The starting design is a nanobody that lies across the strands and nearby loops of its target, a sequence from the disease resistance protein RPM1 of Acorus calamus. All structures and binding outcomes described here are computed predictions, and none has been measured.

Target: MPCLKELSLWRCRELKRLPRGIEHLTTLQELRMDNMSEELLERMRGQGVDREKISHTPKVIHVRHNSNGEYKEEMFS

Starting binder: EVQLVESGGGLVQAGGSLGLSCSASGLTLIGYPTGWYRQAPGKQREFVARIQFLLPPEYADTVKGRFTISRDNAKNTVYLQMNSLKPEDTAVYYCSSPYRYGSDYWGQGTLVTVSS

Structure prediction before any mutation:
């Protein structure tokens, strides 16, 4: 496995939680997510059960693009 | 410099099989969604398949059960195995990987022709 610095997850609305094994990517500097489900996002917010899996990643960001081109960002780190 | 290079296209009879490859340089494919798209003459480009880290592959309904996307991380290469080919699969096949904030990388395309 290369020393991965960036990971981008895209448009997987069926994904309800972070993929298994993501907590082992200890070299990761940025996790980017695009148009993910709210259920997944809630698991990373506040006291969410997946928050510890990303605690060592300096930049964790989710972006959502609406059909009219509007853009929303949310930071989790 | 990021480059994606498709290969493996050619002429094949209906019912046959063909494997496509997408090799990347300048980008480590495992970290980014990577997919195949195709464009027949006079038609819009359409999604075929996508692979993402630790997620199940995604397929267009028109190719499910016939096409398989896979990745070899050591070779930094994504593959599309196409079985049970139909004349309707005739198209130029493109490999694409979105890179940060609206910068998509595309290969040059490889032509697949399925004769009846």
């Amino acid at each position: 496995m290369p020393c991965l610095k960036e990971l981008s997850l895209w448009r997987c609305r069926e994904l309800k939680r972070l993929p298994r094994g993501i907590e082992h990517l200890t070299t990761l500097q940025e996790l980017r997510m695009d148009n993910m489900s709210e259920e997944l996002l809630e698991r990373m917010r506040g006291q969410g059960v997946d928050r510890e899996k990303i605690s060592h990643t300096p930049k964790v960001i989710h972006v959502r693009h609406n059909s009219n081109g509007e853009y929303k960002e949310e930071m989790f780190s | 410099e990021v480059q994606l290079v498709e290969s493996g296209g050619g002429l094949v009879q209906a019912g046959g099989s063909l494997g496509l490859s997408c090799s990347a340089s300048g980008l480590t494919l495992i970290g980014y969604p990577t997919g195949w798209y195709r464009q027949a003459p006079g038609k819009q480009r359409e999604f075929v398949a996508r692979i993402q880290f630790l997620l199940p592959p995604e397929y267009a309904d028109t190719v499910k059960g016939r096409f398989t996307i896979s990745r070899d991380n050591a070779k930094n290469t994504v593959y599309l195995q196409m079985n049970s080919l139909k004349p309707e699969d005739t198209a130029v096949y493109y490999c694409s990987s979105p890179y940060r904030y609206g910068s998509d990388y595309w290969g040059q395309g490889t032509l697949v022709t399925v004769s009846s």

Numbering runs sequentially along each chain, without an antibody scheme. In the binder's first recognition loop, CDR1, Gly31 makes a backbone-to-backbone hydrogen bond with target Ser8. In CDR2, Gln52 meets target Trp10, while binder Phe53, Leu54 and Leu55 cover a largely hydrophobic patch. In CDR3, Arg100 and Tyr101 reach charged residues, including the target's Glu30 and Arg32. This design is the first reference, and mutations are always in the binder.

## Mutant 1

Leucine goes in place of Gln52 and valine in place of Pro98. Both original residues rest against target Trp10, and the glutamine also hydrogen bonds to its backbone. Predicted affinity falls, and the reference stays. No reliable binding arrangement emerges, so a disturbed fit around the tryptophan is only a plausible explanation.

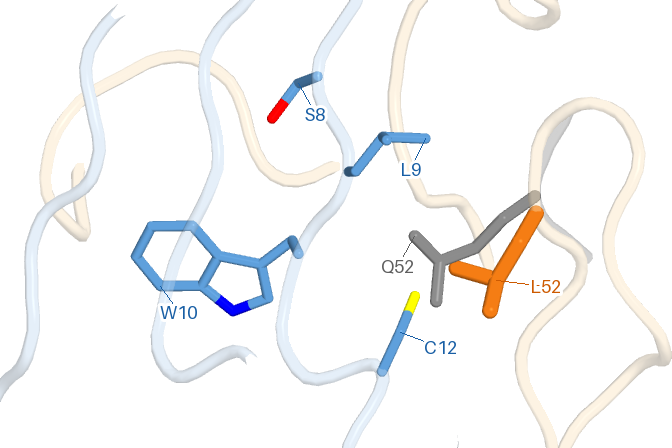
Leucine in place of Gln52 near target Leu9 and Trp10, with the old side chain gray, the new one orange and target residues blue. Each close-up shows one of several predicted models, with close polar atoms joined by dashes; the text follows the consensus of the predictions, so the two can differ.

## Mutant 2

This mutant has leucine in place of Pro33, which touches target Ser8 and Trp10, and glutamate in place of Tyr101, which hydrogen bonds to target Arg32 and lies against target Val63 and Tyr71. It ranks about level and is not kept. The leucine still meets the tryptophan, while the glutamate only grazes the arginine, suggesting that the old tyrosine's contacts are not essential here.

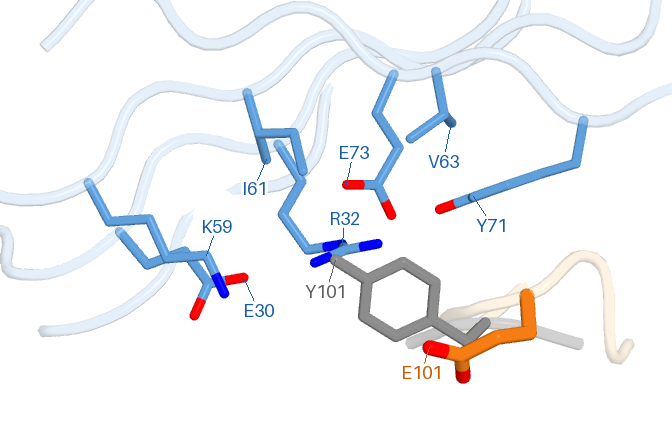
Glutamate in place of Tyr101, near target Arg32, Val63 and Tyr71.

## Mutant 3

The mutations are aspartate in place of Gly31, phenylalanine in place of Tyr32, isoleucine in place of Leu55 and tryptophan in place of Tyr99. Beforehand, position 31 bonds to target Ser8, 32 bonds to target Glu6, 55 touches target Cys12 and Leu15, and 99 has no steady partner. The mutant ranks lower and is dropped. Its placement is uncertain, so contacts cannot explain why.

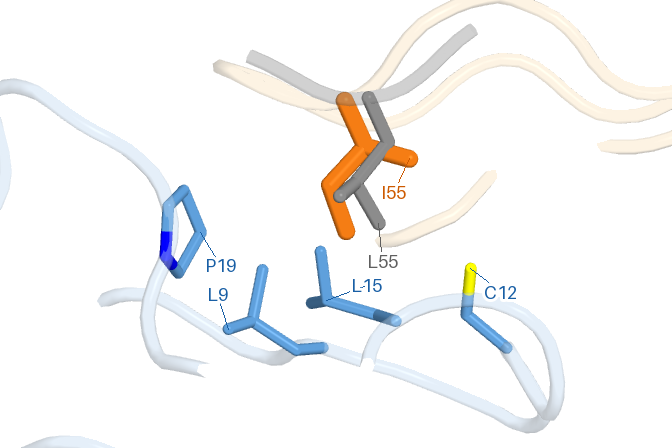
Isoleucine in place of Leu55, near target Cys12 and Leu15.

## Mutant 4

Phenylalanine comes in place of Tyr32, the hydrogen-bond partner of target Glu6, and glutamate in place of Leu55, which sits against target Cys12 and Leu15. The pair is predicted to weaken binding, and no dependable pose results. Removing the hydroxyl and bringing a charge to a hydrophobic patch could each contribute.

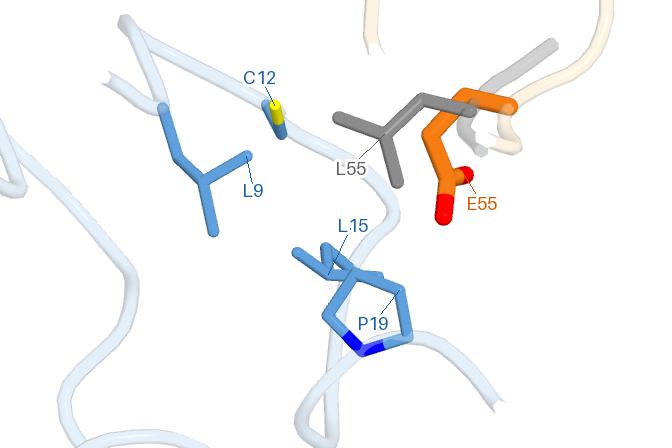
Glutamate in place of Leu55, near target Cys12 and Leu15.

## Mutant 5

Here isoleucine stands in place of Thr28, which has no steady contact, and alanine in place of Pro33, which touches target Ser8 and Trp10. Predicted affinity is about unchanged, and the reference stays. The isoleucine brushes target Leu4 and the alanine still meets the tryptophan, so the proline ring seems dispensable.

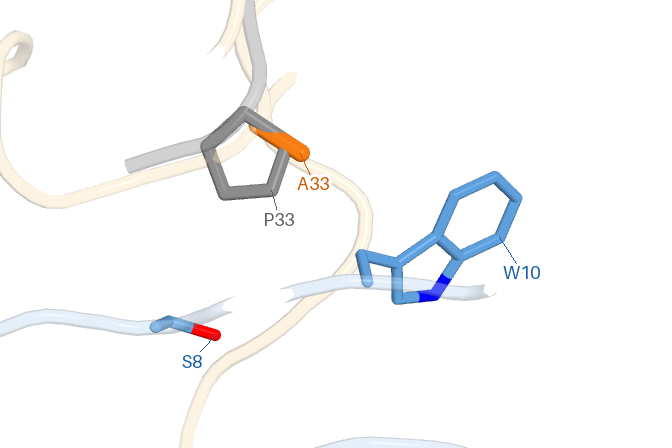
Alanine in place of Pro33, beside target Ser8 and Trp10.

## Mutant 6

This mutant combines serine in place of Gly31, arginine in place of Tyr32, alanine in place of Pro33 and isoleucine in place of Leu55. The old CDR1 residues line the target strand bearing Glu6, Ser8 and Trp10, and the leucine touches target Cys12 and Leu15. The result is a large predicted gain, and this becomes the reference.

Binder Ser31 keeps the backbone bond and Ile55 keeps the leucine's partners, while positions 32 and 33 only skim the strand. Binder Phe53 gains target Leu4, and binder Arg100 loses its salt bridge to target Glu6. These contacts do not readily explain the gain. Serine, being less flexible than glycine, may steady the backbone pairing, but no mutation can be credited alone.

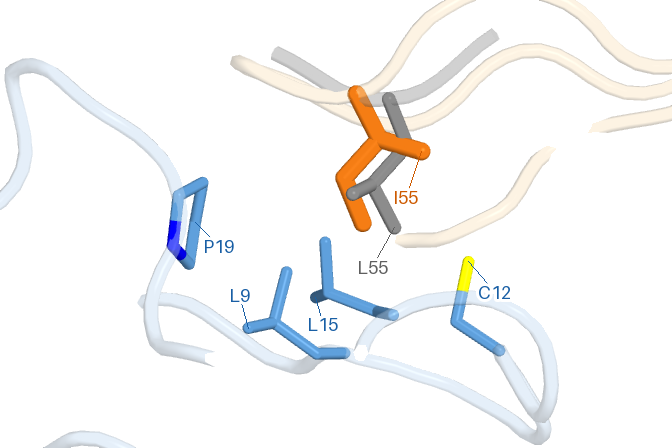
Isoleucine in place of Leu55, among target Leu9, Cys12, Leu15 and Pro19.

## Mutant 7

Aspartate goes in place of Tyr99 and glutamate in place of Asp104, neither of which touches the target steadily. Predicted affinity rises, and both mutations pass into the reference. Binder Glu104 now lies against target Trp10, and binder Arg100 gains a backbone hydrogen bond to target Arg32, though position 99 still has no partner. The longer reach of glutamate or a resettling of CDR3 may be responsible.

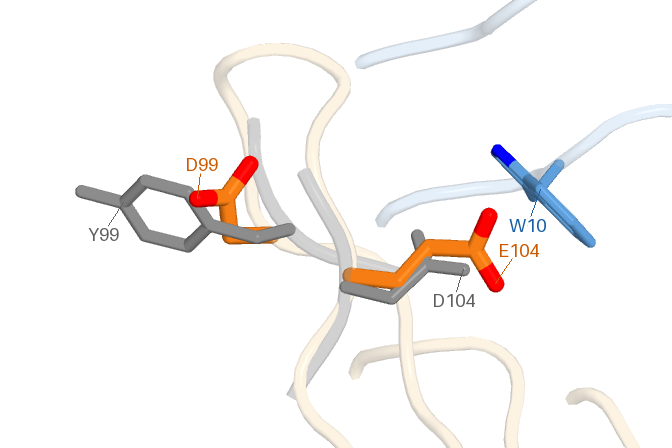
Glutamate in place of Asp104 and aspartate in place of Tyr99, with target Trp10.

## Mutant 8

Glutamate in place of Ser31 and leucine in place of binder Arg32 alter neighbours of target Ser8. With them come asparagine in place of Pro98, which rests on target Trp10, and leucine in place of Arg100, which bonds to target Glu30 and Arg32. The modelled interaction gets much weaker.

Binder Asn98 adds a hydrogen bond to target Ser8, but Leu100 loses the arginine's bonds, and binder Glu31 sits close to target Glu6. Repulsion between those negative charges is a likely contributor.

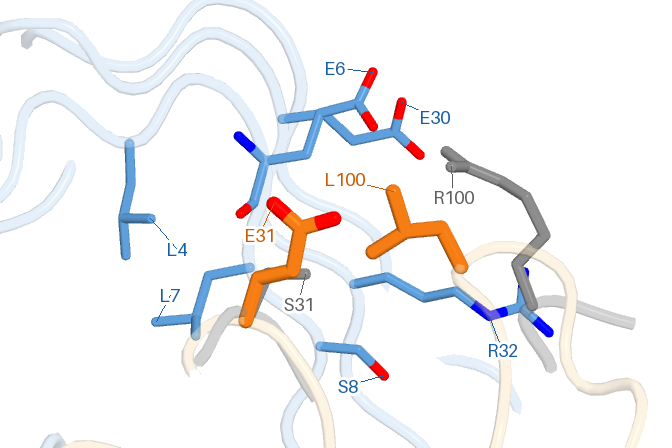
Leucine in place of Arg100 and glutamate in place of Ser31, near target Glu6, Glu30 and Arg32.

## Mutant 9

Around target Trp10, the mutations are asparagine in place of Ala33, leucine in place of Gln52 and tyrosine in place of Pro98. Tyrosine also comes in place of Phe53, which touches target Leu4, Leu7 and Leu25. This mutant ranks far lower.

New hydrogen bonds reach target Arg11, but position 52 loses its bond to the tryptophan's backbone, Tyr53 leaves target Leu7, and binder Ile55 leaves target Leu9 and Cys12. Added polar contacts apparently cannot make up for a poorer CDR2 fit.

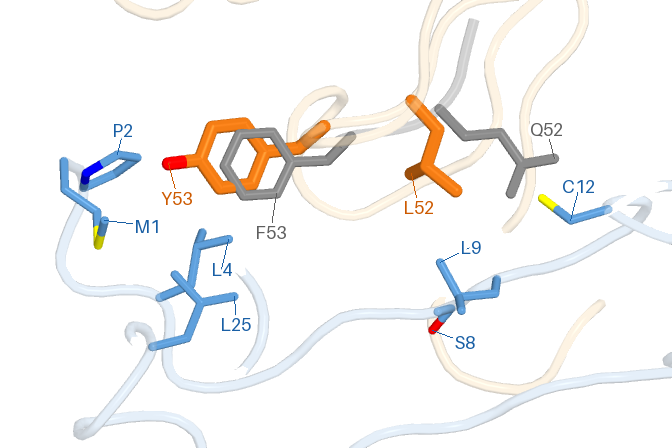
Tyrosine in place of Phe53 and leucine in place of Gln52, near target Leu4, Leu9 and Leu25.

## Mutant 10

The only mutation is threonine in place of Arg100. The arginine forms a salt bridge with target Glu30 and a backbone hydrogen bond with target Arg32, whose positive charge lies near its own. The change is predicted to strengthen binding and gives the new reference.

Binder Thr100 keeps the backbone bond, adds another hydrogen bond to target Arg32 and touches target Asp34. Binder Tyr101 also settles against that arginine. Exchanging a like charge for a small, neutral hydrogen-bond partner probably outweighs the loss of the salt bridge and of some packing elsewhere.

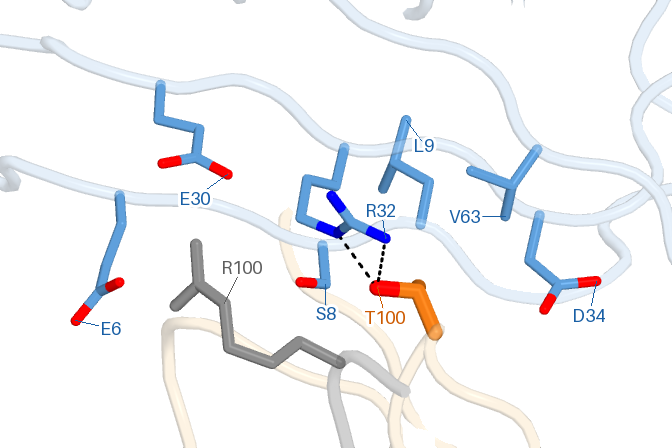
Threonine in place of Arg100, near target Glu30, Arg32 and Asp34.

## Mutant 11

Beside target Ser8, asparagine goes in place of Ser31 and tyrosine in place of binder Arg32. Leucine also goes in place of Phe53, on the target's leucine cluster, and lysine in place of Thr100, the partner of target Arg32. Predicted affinity falls steeply.

Of the cluster, binder Leu53 reaches only target Leu7, and binder Lys100 keeps only the backbone bond. Reduced hydrophobic cover and a positive charge returning near the target arginine may both matter.

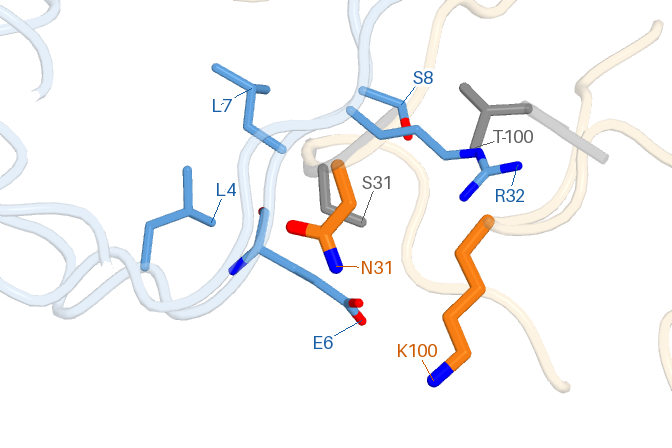
Lysine in place of Thr100 and asparagine in place of Ser31 near target Ser8 and Arg32, with the old binder laid onto the new pose.

## Mutant 12

This mutant carries valine in place of Ser31, methionine in place of Phe53, tyrosine in place of Leu54 and glycine in place of Asp99. The serine pairs with target Ser8, the phenylalanine covers the leucine cluster, the leucine touches target Pro19 and Ile22, and the aspartate grazes target Trp10 and Asp34. A large predicted loss follows.

Position 53 loses target Leu25, position 54 loses target Ile22, and binder Thr100 loses its backbone bond. The cost may be spread across CDR2 and CDR3.

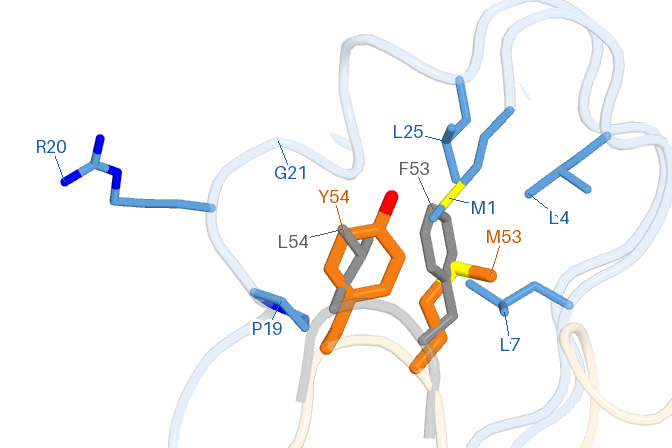
Tyrosine in place of Leu54 and methionine in place of Phe53, near target Leu7, Pro19 and Leu25.

## Mutant 13

Threonine in place of Ser31 and tyrosine in place of binder Arg32 change the residues by target Ser8. They accompany leucine in place of Phe53, on the leucine cluster, and arginine in place of Ser103, which has no steady contact. The modelled interaction becomes far weaker.

Although binder Thr31 gains contacts with target Glu6 and Leu7, position 53 again loses target Leu4 and Leu25, and binder Thr100 loses a hydrogen bond to target Arg32. The smaller side chain at 53 is a recurring suspect, though it is not isolated.

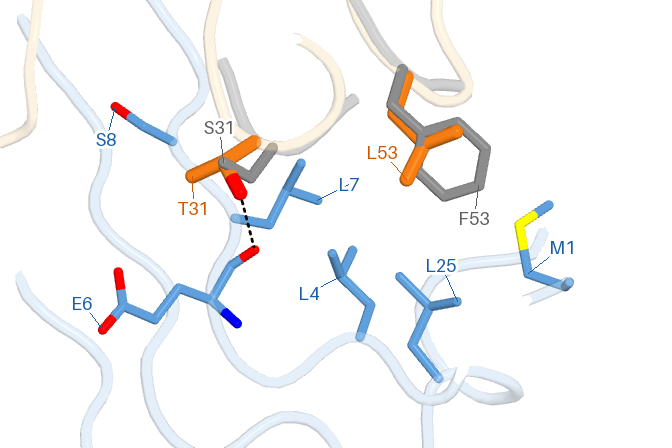
Leucine in place of Phe53 and threonine in place of Ser31, near target Leu4, Glu6, Leu7 and Leu25.

## Mutant 14

Histidine comes in place of Phe53, which spans the leucine cluster, and glutamine in place of Thr100, which bonds to target Arg32. The pair is predicted to weaken binding greatly. The histidine touches only target Leu7, and the glutamine meets the arginine without hydrogen bonding. The new ring may be too small and polar, and glutamine too long for threonine's geometry.

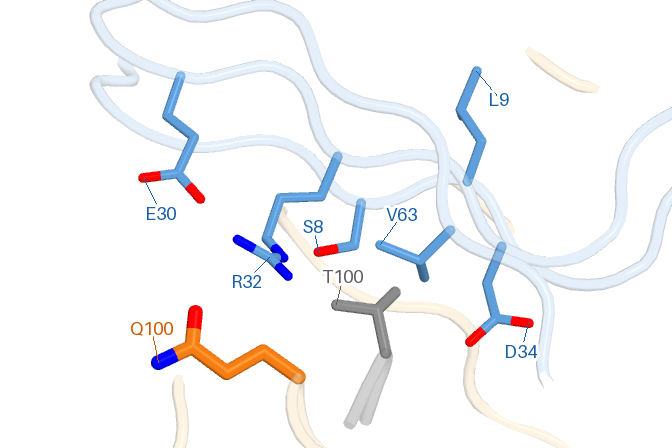
Glutamine in place of Thr100, near target Arg32 and Asp34.

## Mutant 15

Glycine in place of Ser31 and tyrosine in place of binder Arg32 restore the starting residues by target Ser8. Arginine also goes in place of Gln52, the partner of target Trp10, and leucine in place of Phe53, on the leucine cluster. The mutant ranks far lower. With no trustworthy placement, the loss cannot be traced to particular contacts.

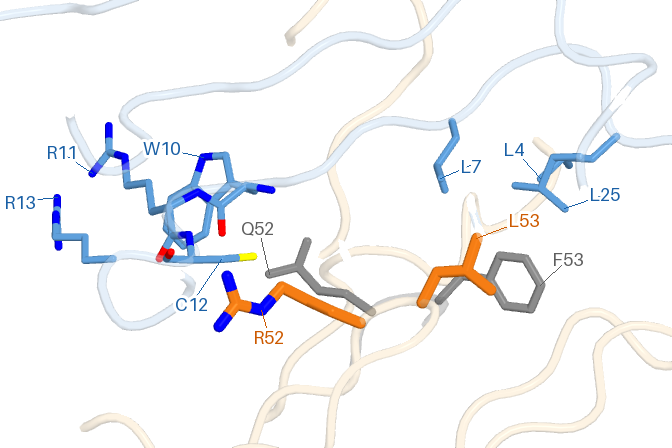
Leucine in place of Phe53 and arginine in place of Gln52 near target Leu7 and Trp10, with the mutant laid onto the earlier design's pose.

## Mutant 16

The only mutation is tyrosine in place of Leu54, which touches target Pro19 and Ile22. Predicted affinity falls sharply. The tyrosine keeps the proline but meets target Gly21 instead of Ile22, and neighbouring binder Ile55 shifts from target Pro19 to Leu15. This loss belongs to one mutation, probably because a long, rigid ring with a hydroxyl fits poorly where a branched aliphatic side chain sits.

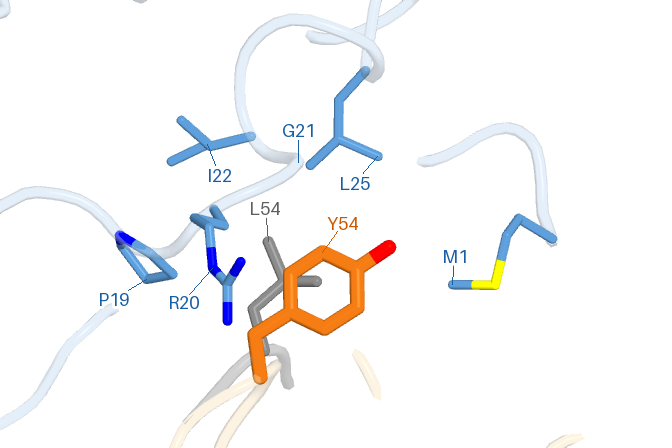
Tyrosine in place of Leu54, near target Pro19, Gly21 and Ile22.

## Mutant 17

Methionine goes in place of Gln52, which bonds to the backbone of target Trp10, and tyrosine in place of Phe53, on the leucine cluster. The outcome is a large predicted loss.

The methionine touches target Leu9, Trp10 and Cys12 without the hydrogen bond, the tyrosine keeps the cluster and adds target Met1, and CDR3 loses some packing. The missing bond or a hydroxyl in nonpolar surroundings could explain why these added contacts do not help.

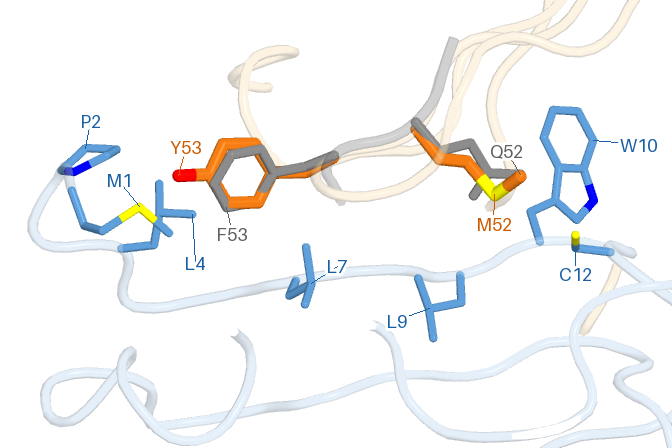
Tyrosine in place of Phe53 and methionine in place of Gln52, near target Leu4, Leu7 and Trp10.

## What the predictions favor

Mutant 10 is the best design overall, ranking far above the start with a confidently predicted interface. It carries Ser31, Arg32, Ala33 and Ile55 from mutant 6, Asp99 and Glu104 from mutant 7, and its own Thr100.

Final binder: EVQLVESGGGLVQAGGSLGLSCSASGLTLISRATGWYRQAPGKQREFVARIQFLIPPEYADTVKGRFTISRDNAKNTVYLQMNSLKPEDTAVYYCSSPDTYGSEYWGQGTLVTVSS

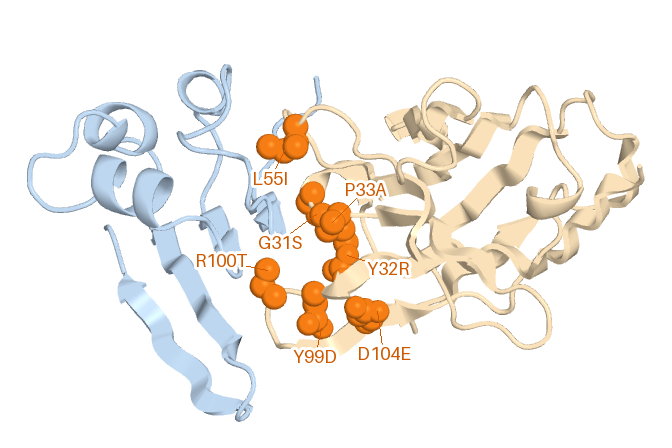
The final complex, with the target pale blue, the binder pale orange and side chains that differ from the start as orange spheres.

The predictions favor a closely fitted hydrophobic CDR2: phenylalanine at 53 over target Leu4, Leu7 and Leu25, leucine at 54 against target Pro19 and Ile22, and isoleucine at 55 by target Leu9, Cys12 and Pro19. Binder Gln52 supplies a hydrogen bond to the backbone of target Trp10, a residue that binder Arg50 and Pro98 also touch. Every mutant altering 52 or 53 ranks lower, although none changes either position alone.

On the polar side, they favor a small residue such as serine at 31, pairing backbones with target Ser8, and a short, neutral hydrogen-bond partner, threonine, at 100 against target Arg32, with binder Tyr101 alongside.

The clearest things to avoid are tyrosine at 54 and arginine at 100. Combined mutations also argue, less directly, against acidic residues at 31 or 55, smaller or more polar residues at 53, and giving up the glutamine at 52.